A nanobody against a bacterial RNA-binding protein

How does a binder grip a surface where acidic, basic and nonpolar side chains sit close together? A charge that suits one neighbor may repel the next, and a hydrophobic group must fit among both. That is the problem posed by our target, a bacterial RNA-binding protein. Every structure and binding effect here is a computational judgment of a modelled interface, and none is measured.

The target sequence is: MEHELKILPQYFEEVKNRNKTFELREDHRNYKVGDTLRLLEFDNDQYTGRACNRTILYILKDVEQYGLKKGFVILAMK

The starting nanobody is: QVQLVESGGGLVQAGGSLRLSCAASGSISNFYLMGWYRQAPGKQRELVAAITRLGNTSYADSVKGRFTLSRDNAKNTVYLQMNSLKPEDTAVYYCNVGQDTSYWGQGTQVTVSS

We number each chain sequentially, without an antibody scheme, and mutations are always in the binder. Initially, its CDR1 loop rests on the target's strand residues Arg38 and Ala51 to Asn53 and on the neighboring loop. CDR2 meets the target's Glu2, Glu4, Leu40 and Tyr47.

We begin with phenylalanine in place of Tyr32, threonine in place of Ser58 and serine in place of Gly98. The predicted bond with the target is weaker than at the start. Tyr32 lies against the target's Arg38 and Ala51 to Asn53, while Ser58 hydrogen-bonds to the backbone of its Tyr47. Losing a hydroxyl or adding a methyl could disturb these contacts, but the variant has no reliable pose to inspect.

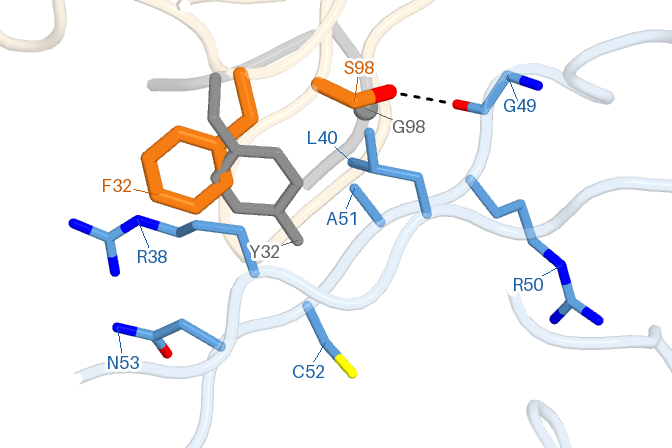
Phe32 and Ser98 near the target's Arg38 and Ala51, with old side chains gray, new ones orange and target residues blue. The close-ups each come from a single predicted structure, whose polar contacts are dashed; the text goes by what most predictions agree on, which may be fewer bonds.

Next come serine in place of Asn30, isoleucine in place of Thr52 and alanine in place of Gly98. The modelled association seems to deteriorate sharply. Thr52, in CDR2, hydrogen-bonds to the target's Glu4 and packs against its Leu40 and Tyr47. Isoleucine cannot make that bond, a plausible cost, though no convincing complex emerges.

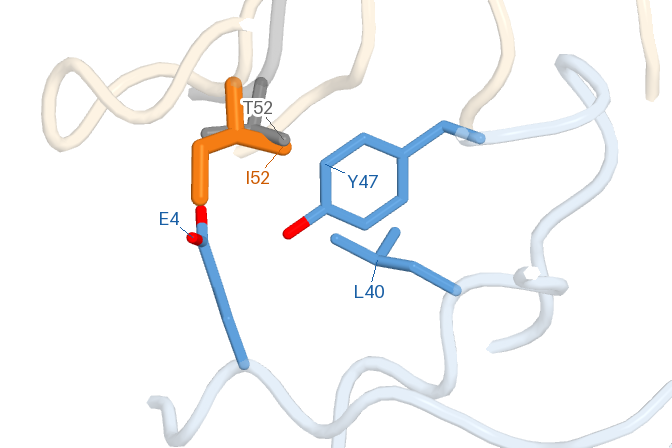
Ile52 with the target's Glu4, Leu40 and Tyr47.

Round three puts glutamine in place of Tyr32, aspartate in place of Thr52 and glutamine in place of Tyr59. Per the model, binding moves far downward. The pose is uncertain, but aspartate would face the like charge of the target's Glu4, and position 32 gives up its ring.

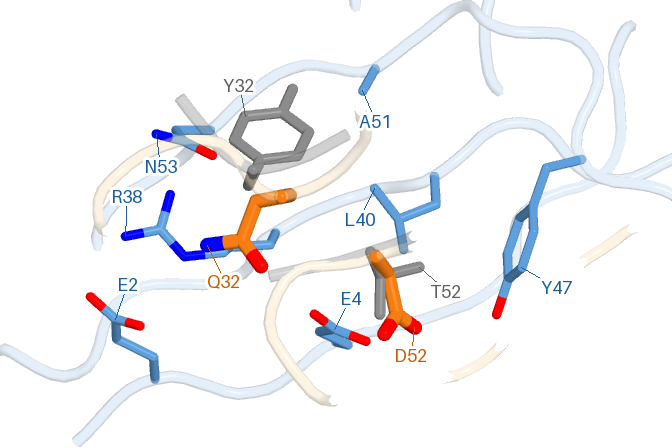
Gln32 and Asp52, overlaid on the earlier pose, near the target's Glu4 and Arg38.

Now take tyrosine in place of Leu33, aspartate in place of Ser58 and arginine in place of Tyr59. Our calculations indicate that these strongly disfavor complex formation. Leu33 sits against the target's Tyr47 and Gly49, where a ring may be too bulky. Without a dependable structure, that remains a guess.

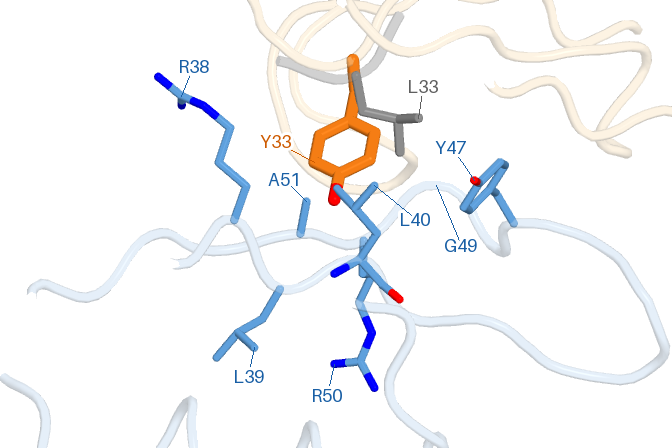
Tyr33, overlaid on the earlier pose, by the target's Tyr47 and Gly49.

With phenylalanine in place of Tyr32, lysine in place of Ser58 and proline in place of Gly98, the predicted bond is much weaker. The binder finds no settled position. Lysine may crowd the target loop that Ser58 touches, and proline restricts a flexible point in CDR3.

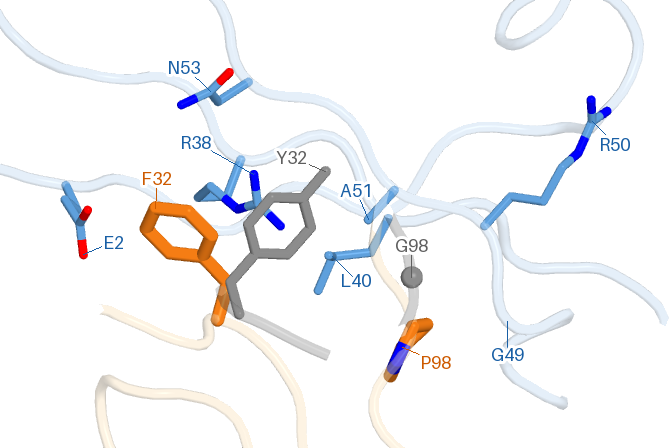
Phe32 and Pro98 near the target's Arg38, Gly49 and Ala51.

Round six tries serine in place of Tyr32, tryptophan in place of Asn56 and tyrosine in place of Ser58. The computed association seems to deteriorate badly, leaving the pose unresolved. Serine offers little packing surface, while two large rings replace small residues that hydrogen-bond to the target's Glu4 and Tyr47 backbone. Any of these could matter.

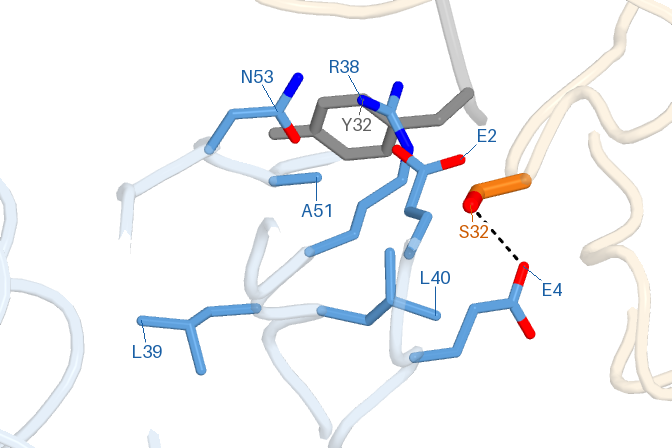
Ser32 near the target's Arg38, Ala51 and Asn53.

Then we have tryptophan in place of Tyr32, isoleucine in place of Leu33 and arginine in place of Asn56. Per the model, binding moves upward. Trp32 and Ile33 keep their predecessors' partners, with the larger indole perhaps covering the target's strands better. Arg56 stays against the target's Tyr47, but loses the hydrogen bond to its Glu4 and approaches its positive Arg29. In the framework, the binder's Tyr37 gains a hydrogen bond to the target's Thr48 backbone, and the binder's Leu47 shifts from Thr48 to Gln46. All three mutations carry forward, their contributions unseparated.

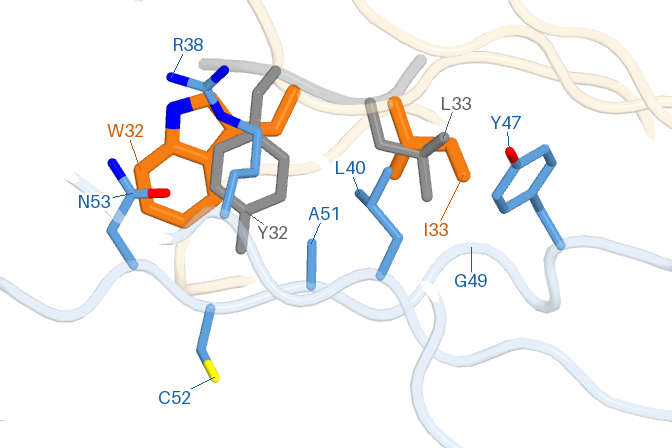
Trp32 and Ile33 with the target's Arg38, Tyr47, Gly49 and Ala51 to Asn53.

To that design we add lysine in place of Leu54, tyrosine in place of Arg56 and asparagine in place of Asp100. Our calculations indicate that this heavily disfavors the complex. Leu54 packs against the target's Glu4 and makes a backbone hydrogen bond with it. Lysine might seem a natural partner for glutamate, yet this combination yields no credible pose.

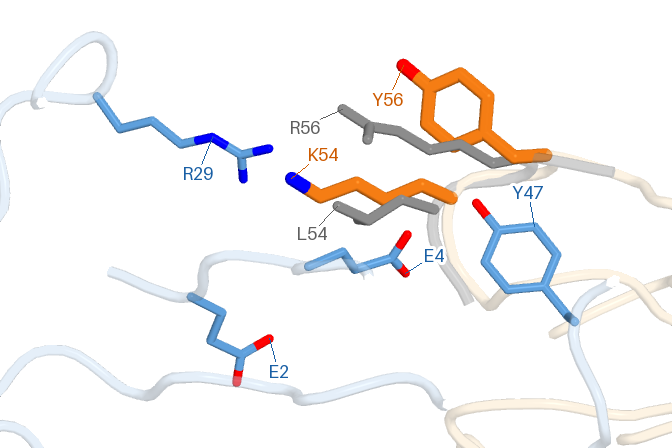
Lys54 and Tyr56 near the target's Glu4, Arg29 and Tyr47.

Round nine has threonine in place of Ile33, aspartate in place of Arg53 and arginine in place of Leu54. The predicted bond is far weaker than in the best design so far. With no trustworthy pose, we can only infer that threonine reduces nonpolar packing on the target's Tyr47, and that aspartate is unwelcome near its Glu2 and Glu4.

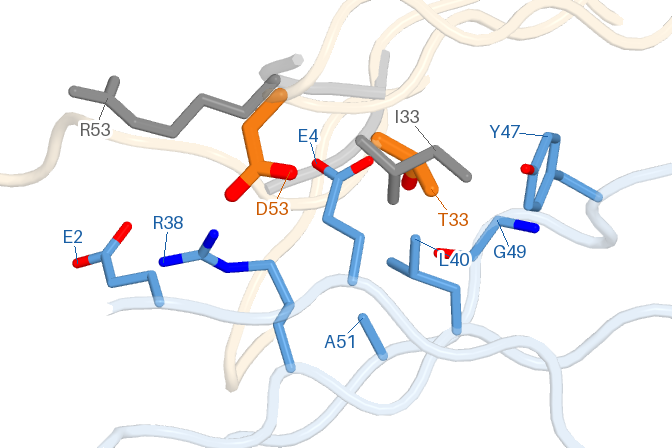
Thr33 and Asp53, overlaid on the earlier pose, near the target's Glu2, Glu4 and Tyr47.

Consider lysine in place of Arg53, asparagine in place of Arg56 and asparagine in place of Gln99. The modelled association seems to improve. Lys53 makes a salt bridge to the target's Glu2, which Arg53 had in the starting design but had since lost, although the like charge of the target's Arg38 remains close. Asn56 recovers its hydrogen bond to the target's Glu4, Ile33 now reaches its Leu40, and Asn99 only grazes the surface. The restored polar contacts may explain the gain, and we keep this set.

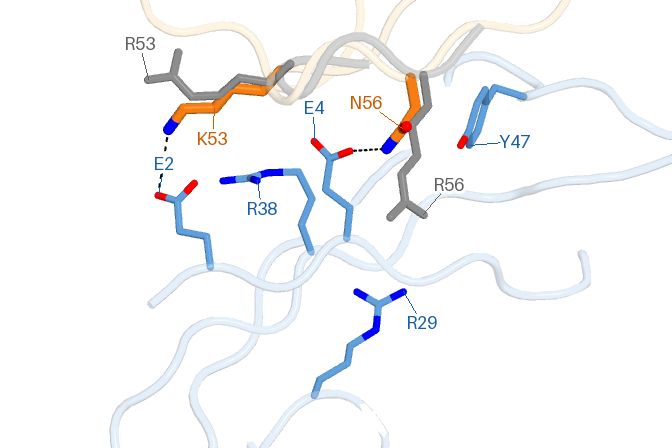
Lys53 and Asn56 with the target's Glu2, Glu4, Arg38 and Tyr47.

Round eleven brings isoleucine in place of Met34, arginine in place of Asn56 and arginine in place of Gly98. Per the model, binding moves far upward. This time Arg56 forms a salt bridge with the target's Glu4, still against its Tyr47 and near its Arg29. Arg98 just brushes the target, and Ile34 has no steady contact. The binder's Leu47 gains a backbone hydrogen bond to the target's Gln46, while the Ile33 contact and Tyr37 bond gained earlier disappear. The salt bridge is an attractive explanation, but Arg56 lacked it in round seven, so its surroundings probably matter. We continue from here.

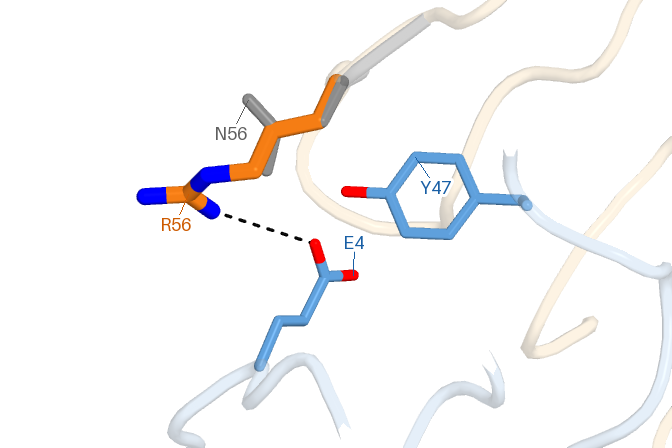
Arg56 with the target's Glu4 and Tyr47.

Next are proline in place of Leu54, tyrosine in place of Arg56 and asparagine in place of Thr57. Our calculations indicate that these strongly disfavor binding, and placement becomes unreliable. Proline lacks an amide hydrogen and tyrosine lacks a positive charge, so two links to the target's Glu4 are at risk.

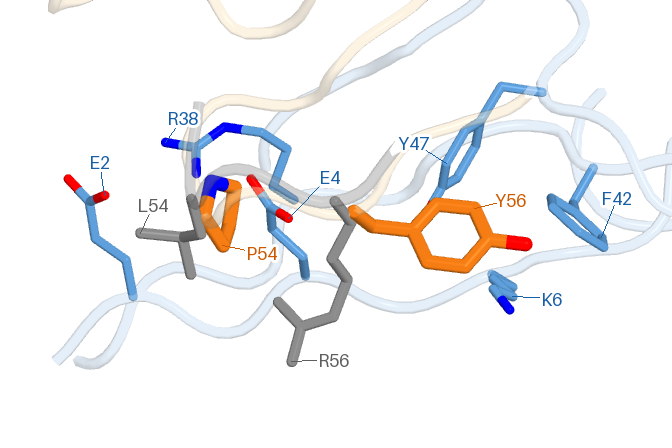
Pro54 and Tyr56, overlaid on the earlier pose, near the target's Glu4 and Tyr47.

With valine in place of Ile33, tyrosine in place of Arg56 and glutamine in place of Arg98, the predicted bond is much weaker. No firm pose results. Valine offers less surface to the target's Tyr47, and tyrosine again cannot form the salt bridge to its Glu4.

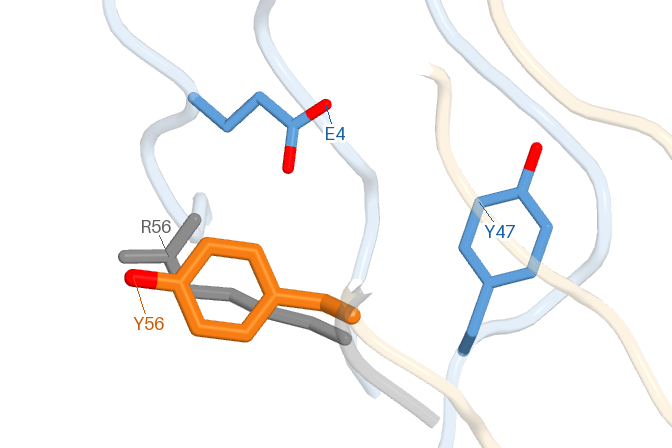
Tyr56 with the target's Glu4 and Tyr47.

Round fourteen puts tyrosine in place of Trp32, valine in place of Thr52 and phenylalanine in place of Tyr59. The computed association seems to deteriorate. Valine, shaped like threonine, keeps the packing but loses the hydrogen bond to the target's Glu4. Arg56 also loses its bridge to that glutamate and nears the target's Lys6. Tyr32 gives up the target's Cys52. New hydrogen bonds, from Tyr32 to the target's Asn53 and from Arg98 to its Gly49 backbone, apparently do not compensate.

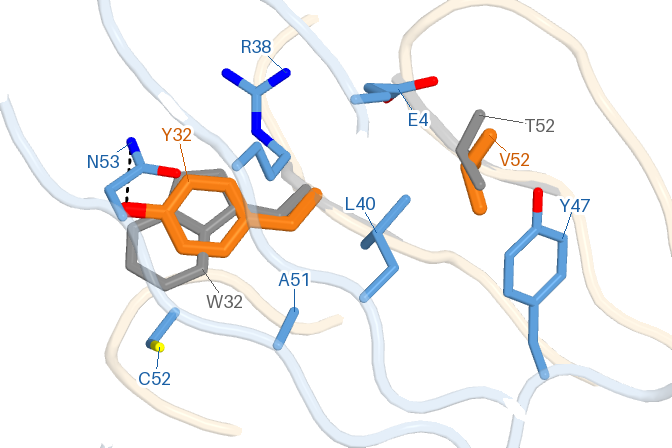
Tyr32 and Val52 with the target's Glu4, Leu40, Tyr47 and Asn53.

Now we try tryptophan in place of Ala50, histidine in place of Thr52 and methionine in place of Leu54. Per the model, binding moves steeply downward. Ala50 and Thr52 are small residues beside the target's Tyr47, so two rings may overfill that space, though the pose is too uncertain to say.

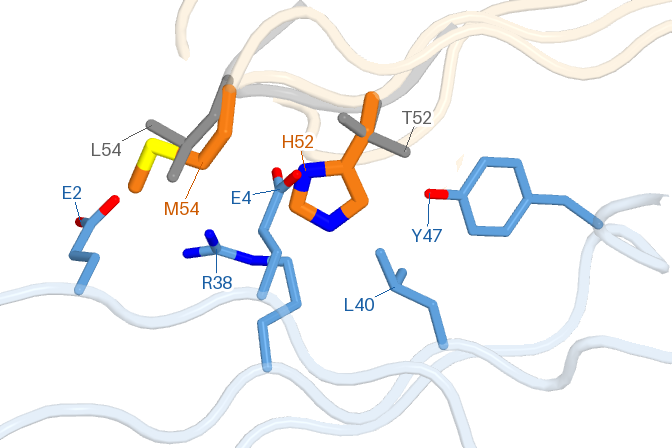
His52 and Met54, overlaid on the earlier pose, near the target's Glu4, Leu40 and Tyr47.

Round sixteen has tyrosine in place of Trp32, arginine in place of Lys53 and glycine in place of Arg98. Our calculations indicate that these reversions greatly disfavor the complex. Arg53 keeps all of lysine's contacts, Tyr32 again trades the target's Cys52 for a hydrogen bond to its Asn53, and Gly98 bonds backbone to backbone with its Ala51. The binder's Lys64 loses a salt bridge to the target's Asp45. These modest changes do not explain so large a drop.

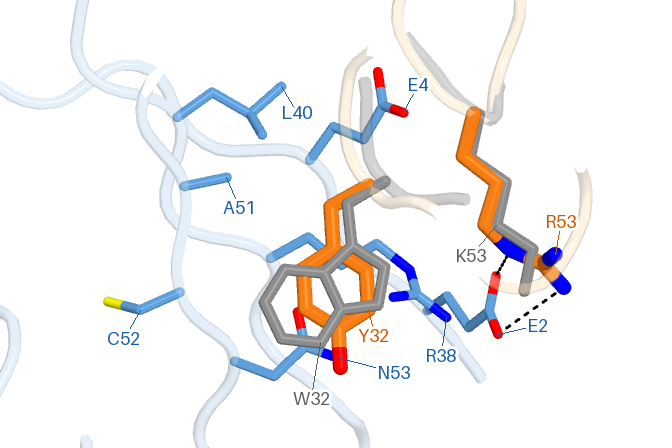
Tyr32 and Arg53 with the target's Glu2, Glu4, Arg38 and Asn53.

With arginine in place of Thr52, glutamine in place of Lys53 and serine in place of Arg98, the predicted bond is far weaker. Arg52 bridges to the target's Glu4 and hydrogen-bonds to its Tyr47, and Ser98 bonds to its Gly49 backbone. But position 52 leaves the target's Leu40, and Gln53 loses both the Glu2 salt bridge and the Glu4 backbone bond. The binder shifts, shedding contacts with the target's Thr48, Gly49 and Ala51. A new salt bridge appears not to repay a disturbed fit.

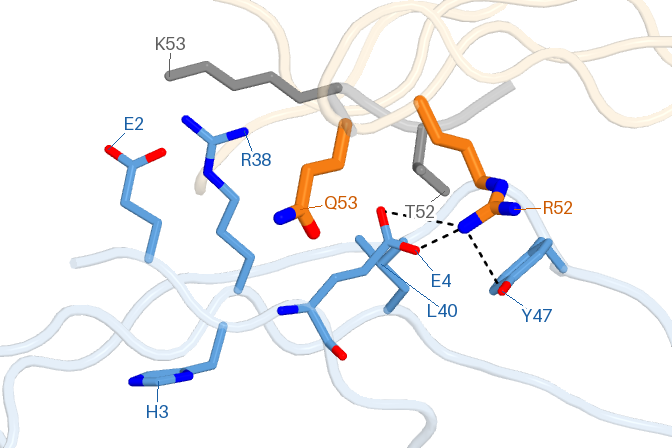
Arg52 and Gln53 with the target's Glu2, Glu4, Leu40 and Tyr47.

The best design overall comes from round eleven, with a confidently modelled interface and far better predicted binding than the start. It carries Trp32, Ile33, Ile34, Lys53, Arg56, Arg98 and Asn99.

Its sequence is: QVQLVESGGGLVQAGGSLRLSCAASGSISNFWIIGWYRQAPGKQRELVAAITKLGRTSYADSVKGRFTLSRDNAKNTVYLQMNSLKPEDTAVYYCNVRNDTSYWGQGTQVTVSS

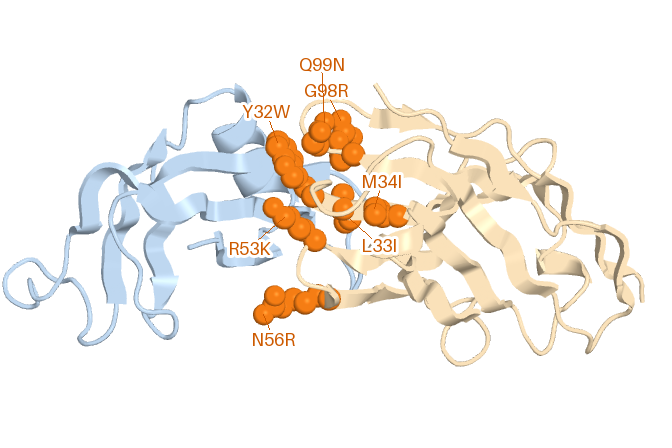
The final complex, target pale blue and binder pale orange, with side chains that differ from the start as orange spheres.

So what does this target want? Mutations always came in threes, so each preference is an inference. The predictions favor a CDR2 gathered around the target's Glu4, with a small hydroxyl-bearing threonine at 52, leucine and its backbone bond at 54, and arginine at 56. They favor lysine at 53 for the target's Glu2, and in CDR1 a broad tryptophan at 32 over the target's strands, with isoleucine at 33 against its Tyr47 and Gly49. The binder's Ser58, Leu47 and Lys64 hold the target loop from Asp45 to Thr48. Ile34, Arg98 and Asn99 accompany predicted gains without a clear contact role.

The predictions argue against aromatic rings at 33, 50 and 56, acidic residues at 52 and 53, and replacing Thr52, Leu54 or Ser58. They favor charges that reach the target's glutamates while leaving the surrounding packing intact.